Target, precorrin-2 dehydrogenase from Halodesulfurarchaeum (possibly a single domain of it): MIPLFHDFTDRRVVIFGGGAVAARKAALFATEAEVVVPSLAFHERFSEIDCRLHRTQIDGDLAAWYADDAFLVIPATDDAELNDRIAARAAEQGALVNRVDEAGRTITPSVIAGDNLTVGIATGGGSPAVSKYLRQQLEAEFETLDPMVELQSELRERAEDLPSAARREFLWDVLEDDRIHETLEAGKFEQARTLAMEHHP

Starting binder, an 80-residue miniprotein: MSADEQRELIRREFKLIGPSLDIDIEPLGDGVFLATARGGEYLVIIEDDDDDNIIYIYIYRIDDDDDDDDPKLVMTIIIK

Computed backbone of the complex, before any changes:
Amino acid sequence: MIPLFHDFTDRRVVIFGGGAVAARKAALFATEAEVVVPSLAFHERFSEIDCRLHRTQIDGDLAAWYADDAFLVIPATDDAELNDRIAARAAEQGALVNRVDEAGRTITPSVIAGDNLTVGIATGGGSPAVSKYLRQQLEAEFETLDPMVELQSELRERAEDLPSAARREFLWDVLEDDRIHETLEAGKFEQARTLAMEHHP
Amino acid sequence: MSADEQRELIRREFKLIGPSLDIDIEPLGDGVFLATARGGEYLVIIEDDDDDNIIYIYIYRIDDDDDDDDPKLVMTIIIK
């Protein structure tokens, strides 16, 4: 399985079902996509998610309508047979299909996302425990590295007149300076920039 | 919200259901609309609850083959 990041801006995502799993999926995709959720009932978490709620009974004909020109379809009802029909109708329409009840051709990885950095973790369904363990290890590093991406972008621009090797060394010295990491964790971005520029030749 | 604005909001929601749906939306007055597509007619009622800033769109299926005056509610759209 080969990872791809998709730009979901102006893409329509249809999530069939209103339970806790559907709410988790809606929360993820509503950050960027246009999300619509047809279901008979909605988990309380949906009150906090920016998506369209269509309270309705789902059948195969309605599923075919929603799947028309959809970018991604997520069958997430409590009825496995209905989920199979939704998946089949969505695949016929050429939509990507993310199954929540079995492995499919499209998966949603475990995601750590900040303002600048996004990390996805997938094991191909082999070990949820390994994925969770790795996520926990990376979350500690992510808090410092996410603002570092923004700083590094600025520093690269300021160092564009340096020879390539000198620029790489400058940027790596900043990455390895514990003072800069601590300053970024404290939310003091301007101070971090000042410390970083001390490395500039 | 004007009737033209309500019609466009309803049309947008129908596009979320099926972008290729060819739907004619006719105002009947006071937040009530008739939506016509191949395969059926729908009564559409839009209500704006000012207290919670939530708009509700109720969609009822109309059965033209029967002398039944009770349309069936088939969907409620909730806009926060």

The site centered on an exposed strand of the target, around Arg52, Leu53, His54 and Arg55, flanked on one side by a helix bearing Trp65 and Tyr66. The binder's last strand lay alongside the target strand, with backbone hydrogen bonds from binder Val74, Thr76 and Ile78 to target Thr56, Arg55 and Leu53, respectively. The binder's first helix and the following loop covered the adjacent surface, from target Arg12 and Glu34 to Trp65. All structures and outcomes described here were computed from models of the interface, and none was measured. Substitutions always refer to the binder.

## Round 1: Positions 19, 42, 74 and 80

Pro19Ile + Tyr42Phe + Val74Gly + Lys80Phe was predicted to destabilize the complex severely relative to the starting design. Binder Lys80 had hydrogen-bonded to the backbone of target Phe46 and Ile49, which a phenyl ring cannot do, and Phe80 lay against target Leu53 instead. Binder Ile19 and Phe42 met target Trp65, but binder Leu21 lost that contact. Gly74 kept the backbone bond to target Thr56. The blame could not be assigned to any one substitution.

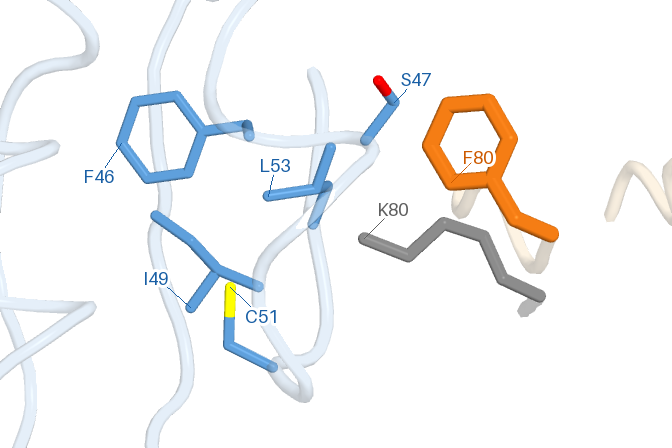
Lys80Phe near target Phe46, Ile49 and Leu53, with the old side chain gray, the new one orange and target residues blue. Here and below, any dashes link polar atoms that lie close in one sampled model; the discussion ignores those that don't recur across predictions.

## Round 2: Positions 17, 42, 74 and 78

Ile17Asn + Tyr42Arg + Val74Pro + Ile78Val was computed to be highly unfavorable, and the binder could not be placed reliably. Binder Ile17 had nestled among target His54, Trp65 and Tyr66, an aromatic patch probably ill suited to a polar amide. Proline, which lacks a backbone NH, may also have disturbed the strand pairing at binder position 74.

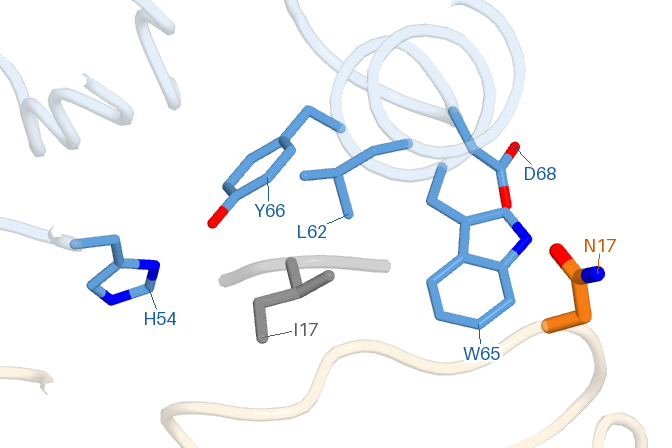
Ile17Asn, laid onto the earlier design's pose, near target His54, Trp65 and Tyr66.

## Round 3: Positions 18 and 75

Gly18Ala + Met75Ala was expected to give a much weaker binder. No dependable model of the complex emerged. Alanine would cover less of target His54 and Thr56 than binder Met75 had. Binder Gly18 had only grazed target Trp65, but its loop may have needed a backbone shape that glycine adopts most easily.

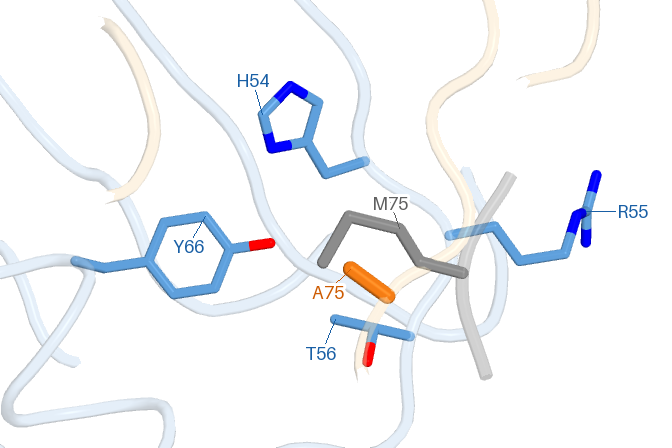
Met75Ala near target His54, Arg55, Thr56 and Tyr66.

## Round 4: Positions 16, 75, 78 and 80

Leu16Phe + Met75Glu + Ile78Thr + Lys80Leu was predicted to diminish binding sharply, leaving the binder's position uncertain. Binder Leu16 had rested on target Glu34 and Arg52, where a ring might fit less well. The set also put polar groups at the previously nonpolar contacts of binder positions 75 and 78, and removed the Lys80 amine.

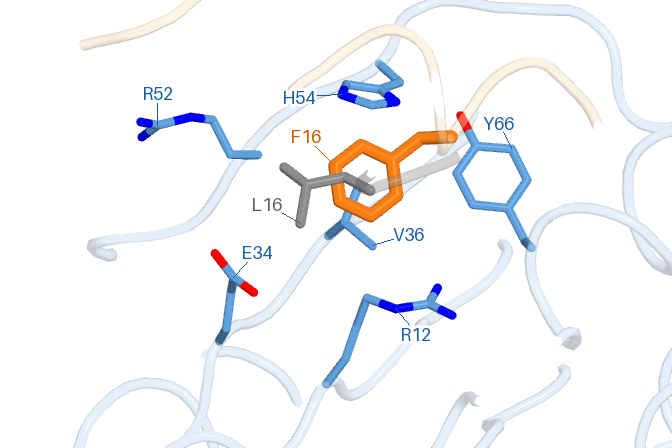
Leu16Phe, laid onto the earlier design's pose, near target Arg12, Glu34, Val36 and Arg52.

## Round 5: Positions 16 and 21

Leu16Ile + Leu21Ile was computed to be unfavorable. Binder Ile21 still touched target Trp65. Ile16 contacted target Arg12, Val36 and Arg52, but lacked the leucine's contact with Glu34 and its backbone hydrogen bond to Arg12. Isoleucine branches closer to the backbone and suits helices less well, so shape may have mattered.

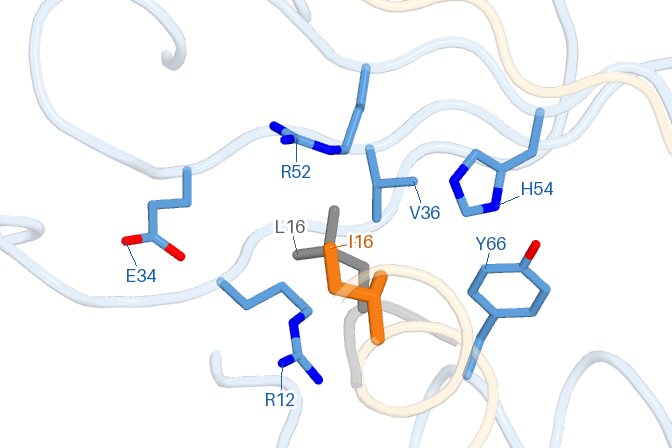
Leu16Ile near target Arg12, Glu34, Val36 and Arg52.

## Round 6: Positions 48, 55, 74 and 77

Asp48Leu + Ile55Ala + Val74Ile + Ile77Ala left predicted binding essentially unchanged, and was not kept. Binder positions 48 and 55 made no lasting contact with the target, and Ile74 preserved the backbone bond to target Thr56. Ala77 only brushed target His54, on which the isoleucine had rested. New contacts elsewhere, including binder Glu13 against target His54 and binder Ile78 against target Phe42, may have compensated.

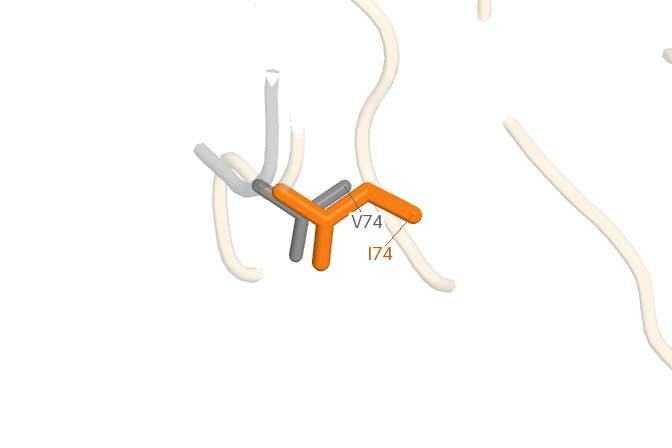
Val74Ile, with no target residue close enough to be drawn.

## Round 7: Positions 16 and 76

Leu16Asp + Thr76Gln was predicted to destabilize the complex greatly, and no trustworthy arrangement was found. Aspartate at binder position 16 would replace a nonpolar contact with a negative charge beside target Glu34, a plausible source of repulsion. Binder Thr76 had paired with target Arg55, and glutamine favors a strand less than threonine does.

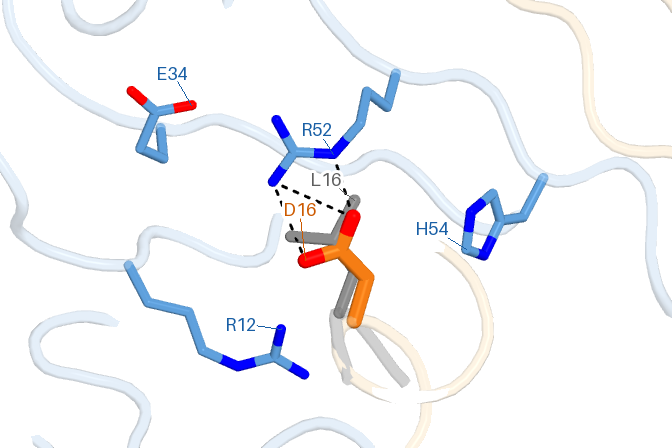
Leu16Asp near target Arg12, Glu34, Arg52 and His54.

## Round 8: Positions 77 and 80

Ile77His + Lys80Ala was expected to yield a far weaker binder. Binder His77 stayed against target His54 and added a hydrogen bond to it, but binder Ile17 lost touch with that ring. Ala80 made no stable contact, forfeiting the lysine's bonds to the target backbone. The new hydrogen bond apparently did not repay these losses.

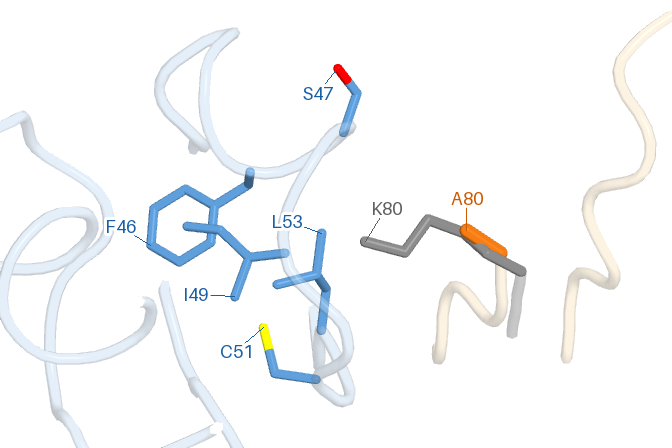
Lys80Ala near target Phe46, Ser47, Ile49 and Leu53.

## Round 9: Positions 21 and 77 to 79

Leu21Phe + Ile77Phe + Ile78Val + Ile79Val was predicted to diminish binding. The new rings at binder positions 21 and 77 kept contact with target Trp65 and His54, respectively. However, binder Ile17 and Met75 both lost His54, perhaps crowded out by Phe77. The shorter valines gave up side-chain contacts with target Leu53 and Arg52, although the backbone bond at position 78 survived.

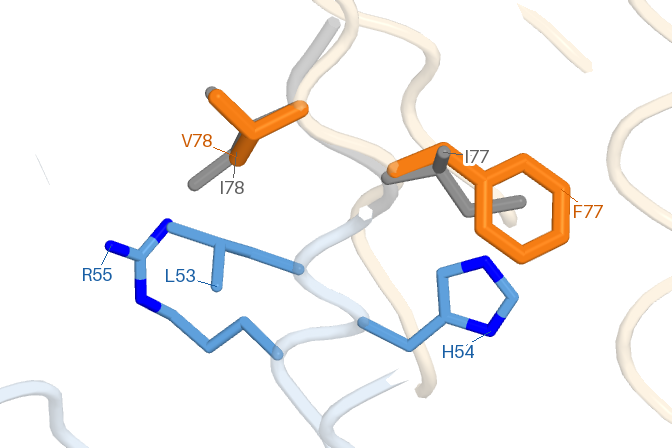
Ile78Val and Ile77Phe near target Leu53, His54 and Arg55.

## Round 10: Positions 17, 19, 75 and 79

Ile17Phe + Pro19Tyr + Met75Gln + Ile79Trp was computed to be strongly unfavorable. The modelled complex was too uncertain to interpret. The added rings may have overfilled the interface, notably where binder Ile17 had fitted among target His54, Trp65 and Tyr66, while Gln75 made a nonpolar contact polar.

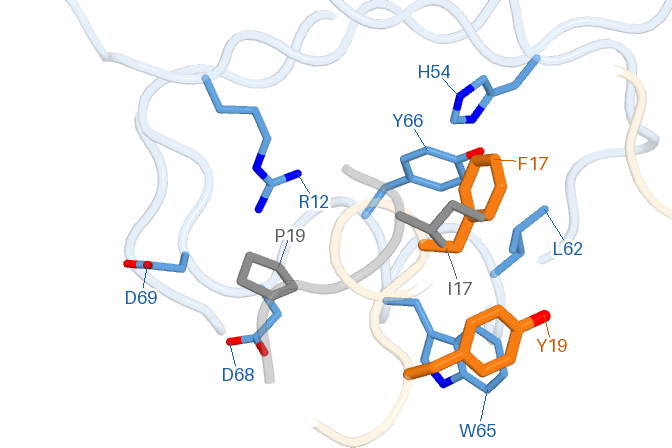
Ile17Phe and Pro19Tyr, laid onto the earlier design's pose, near target Arg12, His54, Trp65 and Tyr66.

## Round 11: Positions 79 and 80

Ile79Trp + Lys80Tyr was predicted to weaken binding greatly. Binder Trp79 lay against target Arg52, as the isoleucine had. Tyr80 touched target Ser47 and Leu53 but did not reproduce the hydrogen bonds to Phe46 and Ile49. Every variant lacking Lys80 had fared very poorly, suggesting that its amine suited this stretch of target backbone, though it was never replaced alone.

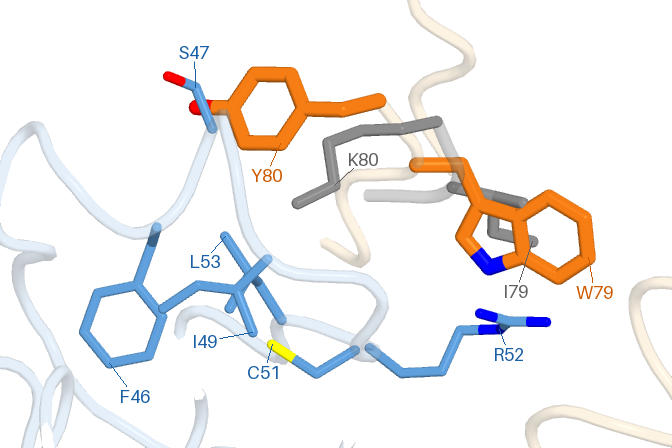
Lys80Tyr and Ile79Trp near target Phe46, Ser47, Ile49, Arg52 and Leu53.

## Round 12: Positions 16 and 74

Leu16Tyr + Val74Ala was predicted to destabilize the complex. Binder Tyr16 retained the backbone bond to target Arg12 and the contact with Arg52, reached Val36, and hydrogen-bonded to Glu34 where leucine had simply leaned on it. Ala74 kept its backbone bond to target Thr56. These contacts did not explain the decline.

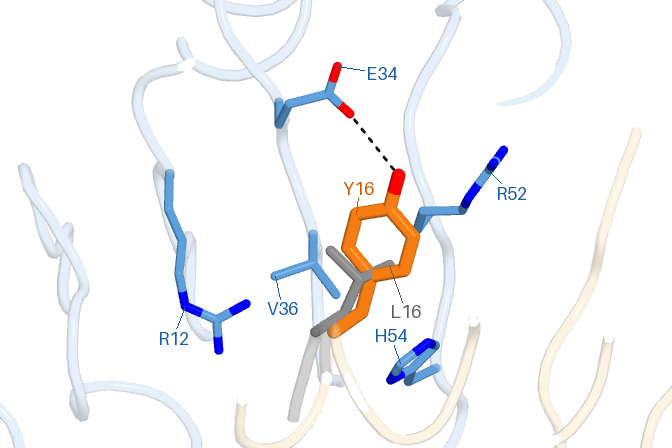
Leu16Tyr near target Arg12, Glu34, Val36 and Arg52.

## Round 13: Positions 13 and 19

Glu13Phe + Pro19Lys was expected to produce a much weaker binder, and its placement on the target was unresolved. Binder Glu13 had formed a salt bridge with target Arg52 and a hydrogen bond with His54, neither possible for phenylalanine. Lys19 might also have been repelled by target Arg12, which the proline had touched.

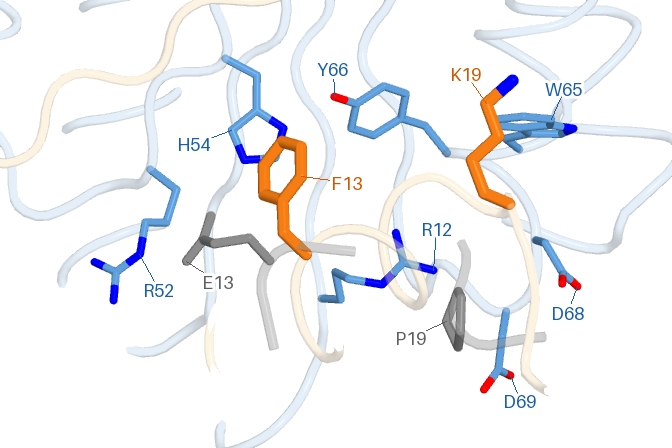
Glu13Phe and Pro19Lys, laid onto the earlier design's pose, near target Arg12, Arg52 and His54.

## Round 14: Positions 13 and 41

Glu13Asp + Glu41Phe was predicted to stabilize the complex, and replaced the starting design as the running best. Binder Asp13 kept the salt bridge to target Arg52 and the hydrogen bond to His54, while binder Leu16 gained contacts with target Arg12 and Val36. The shorter acid may have let the helix settle closer. Position 41 had no lasting target contact before or after, but an indirect contribution could not be excluded.

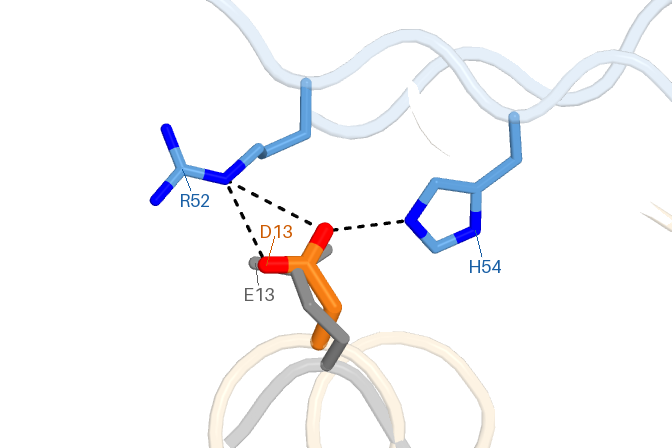
Glu13Asp near target Arg52 and His54.

## Round 15: Positions 15, 19, 75 and 77

Lys15Arg + Pro19Leu + Met75Trp + Ile77Val was predicted to boost binding, and became the running best. Binder Met75 had touched target His54 and Thr56, whereas Trp75 spanned Thr56, Leu62 and Trp65 and hydrogen-bonded to Tyr66. Binder Leu19 moved from target Arg12 and Asp69 onto Trp65, and Val77 retained target His54. Broader nonpolar coverage of the target helix plausibly outweighed the costs: binder Arg15 sat near the like-charged target Arg12, Ile17 lost target Trp65, and Leu16 and Ser20 lost hydrogen bonds to the target.

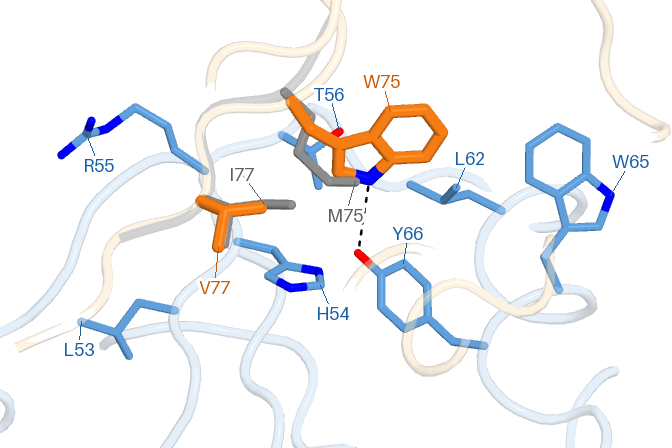
Met75Trp and Ile77Val near target His54, Thr56, Leu62, Trp65 and Tyr66.

## Round 16: Positions 24 and 75

Asp24Ser + Trp75Val was computed to be roughly neutral, so the running best stood. Binder position 24 stayed clear of the target. Val75 surrendered the tryptophan's contacts but met target His54, while binder Arg38 gained a salt bridge to target Asp68 and binder Ile78 reached target Arg55. Tryptophan thus seemed dispensable, and may not have driven the preceding gain alone.

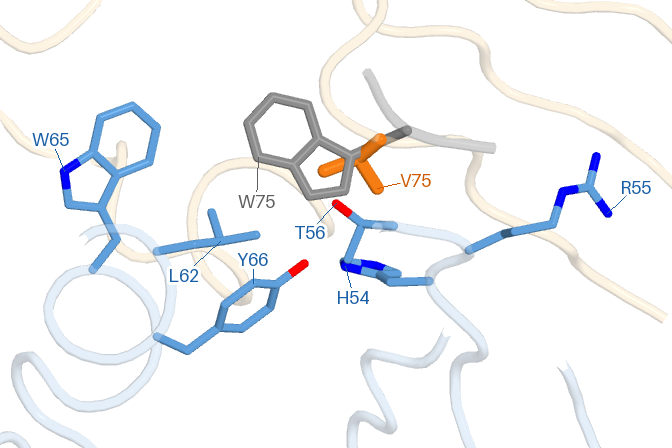
Trp75Val near target His54, Thr56, Leu62, Trp65 and Tyr66.

## Round 17: Positions 12 and 44

Arg12Tyr + Val44Ala made little difference to predicted binding and was not carried forward. Binder Arg12 had formed a salt bridge with target Glu34 while lying near the positive charge of target Arg52. Tyr12 hydrogen-bonded to Glu34 and rested against both residues, so relief of repulsion may have balanced the lost ion pair. Binder position 44 made no sustained target contact.

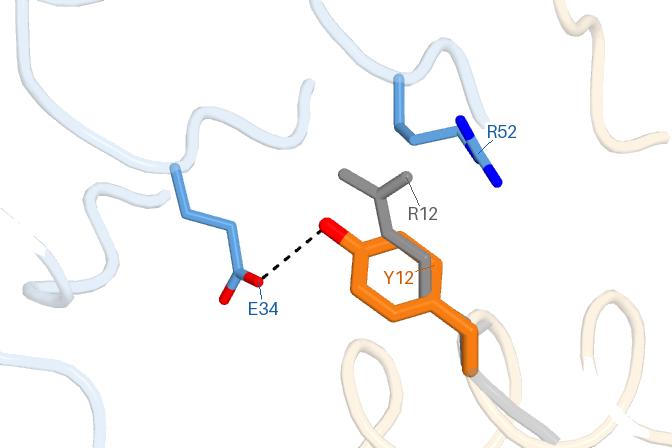
Arg12Tyr near target Glu34 and Arg52.

## Round 18: Positions 32 and 77

Val32Ala + Val77Ala was computed to be highly unfavorable, with no credible docked structure. Binder Val77 had rested on target His54, while Val32 had no regular target contact and may have supported the fold. Alanine at position 77 had been tolerated in round 6, so the loss may have reflected Val32Ala or the changed surroundings, in which position 75 no longer covered target His54.

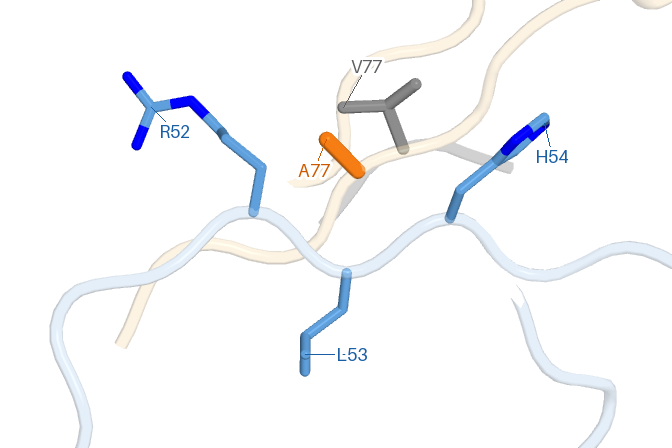
Val77Ala near target Arg52, Leu53 and His54.

## What the target favored

The best design came from round 15 and carried Glu13Asp + Lys15Arg + Pro19Leu + Glu41Phe + Met75Trp + Ile77Val. Its interface was modelled with confidence, and it was expected to be a stronger binder than the starting design.

Final binder: MSADEQRELIRRDFRLIGLSLDIDIEPLGDGVFLATARGGFYLVIIEDDDDDNIIYIYIYRIDDDDDDDDPKLVWTVIIK

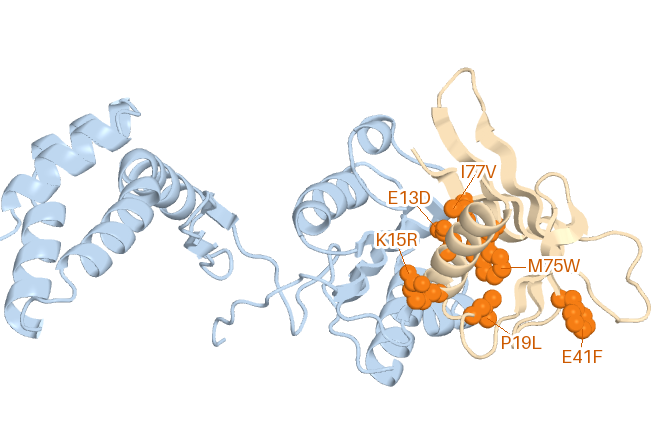
The whole final complex, with the target pale blue, the binder pale orange and side chains that differ from the start as orange spheres.

Because substitutions came in groups, each positional preference remained an inference. The predictions favored a binder strand paired with target Leu53 to Thr56 through the backbone of positions 74, 76 and 78. Along it, they favored a sizable nonpolar residue at 75 (methionine, tryptophan or valine), valine or isoleucine at 77 against target His54, and isoleucines at 78 and 79. Lysine was preferred at 80, although in the final model it lay against target Ser47 without its earlier hydrogen bonds.

On the binder's helix and loop, the predictions favored arginine or tyrosine at 12 for target Glu34, and an acid at 13 for target Arg52 and His54, with aspartate in the best design. Leucine at 16, isoleucine at 17 and leucine at 19 supplied nonpolar cover from target Val36 across to Tyr66 and Trp65. The models argued against replacing Leu16, Ile17 or Lys80, removing the acid at 13, placing alanine or a polar residue at 75, and putting proline in the paired strand.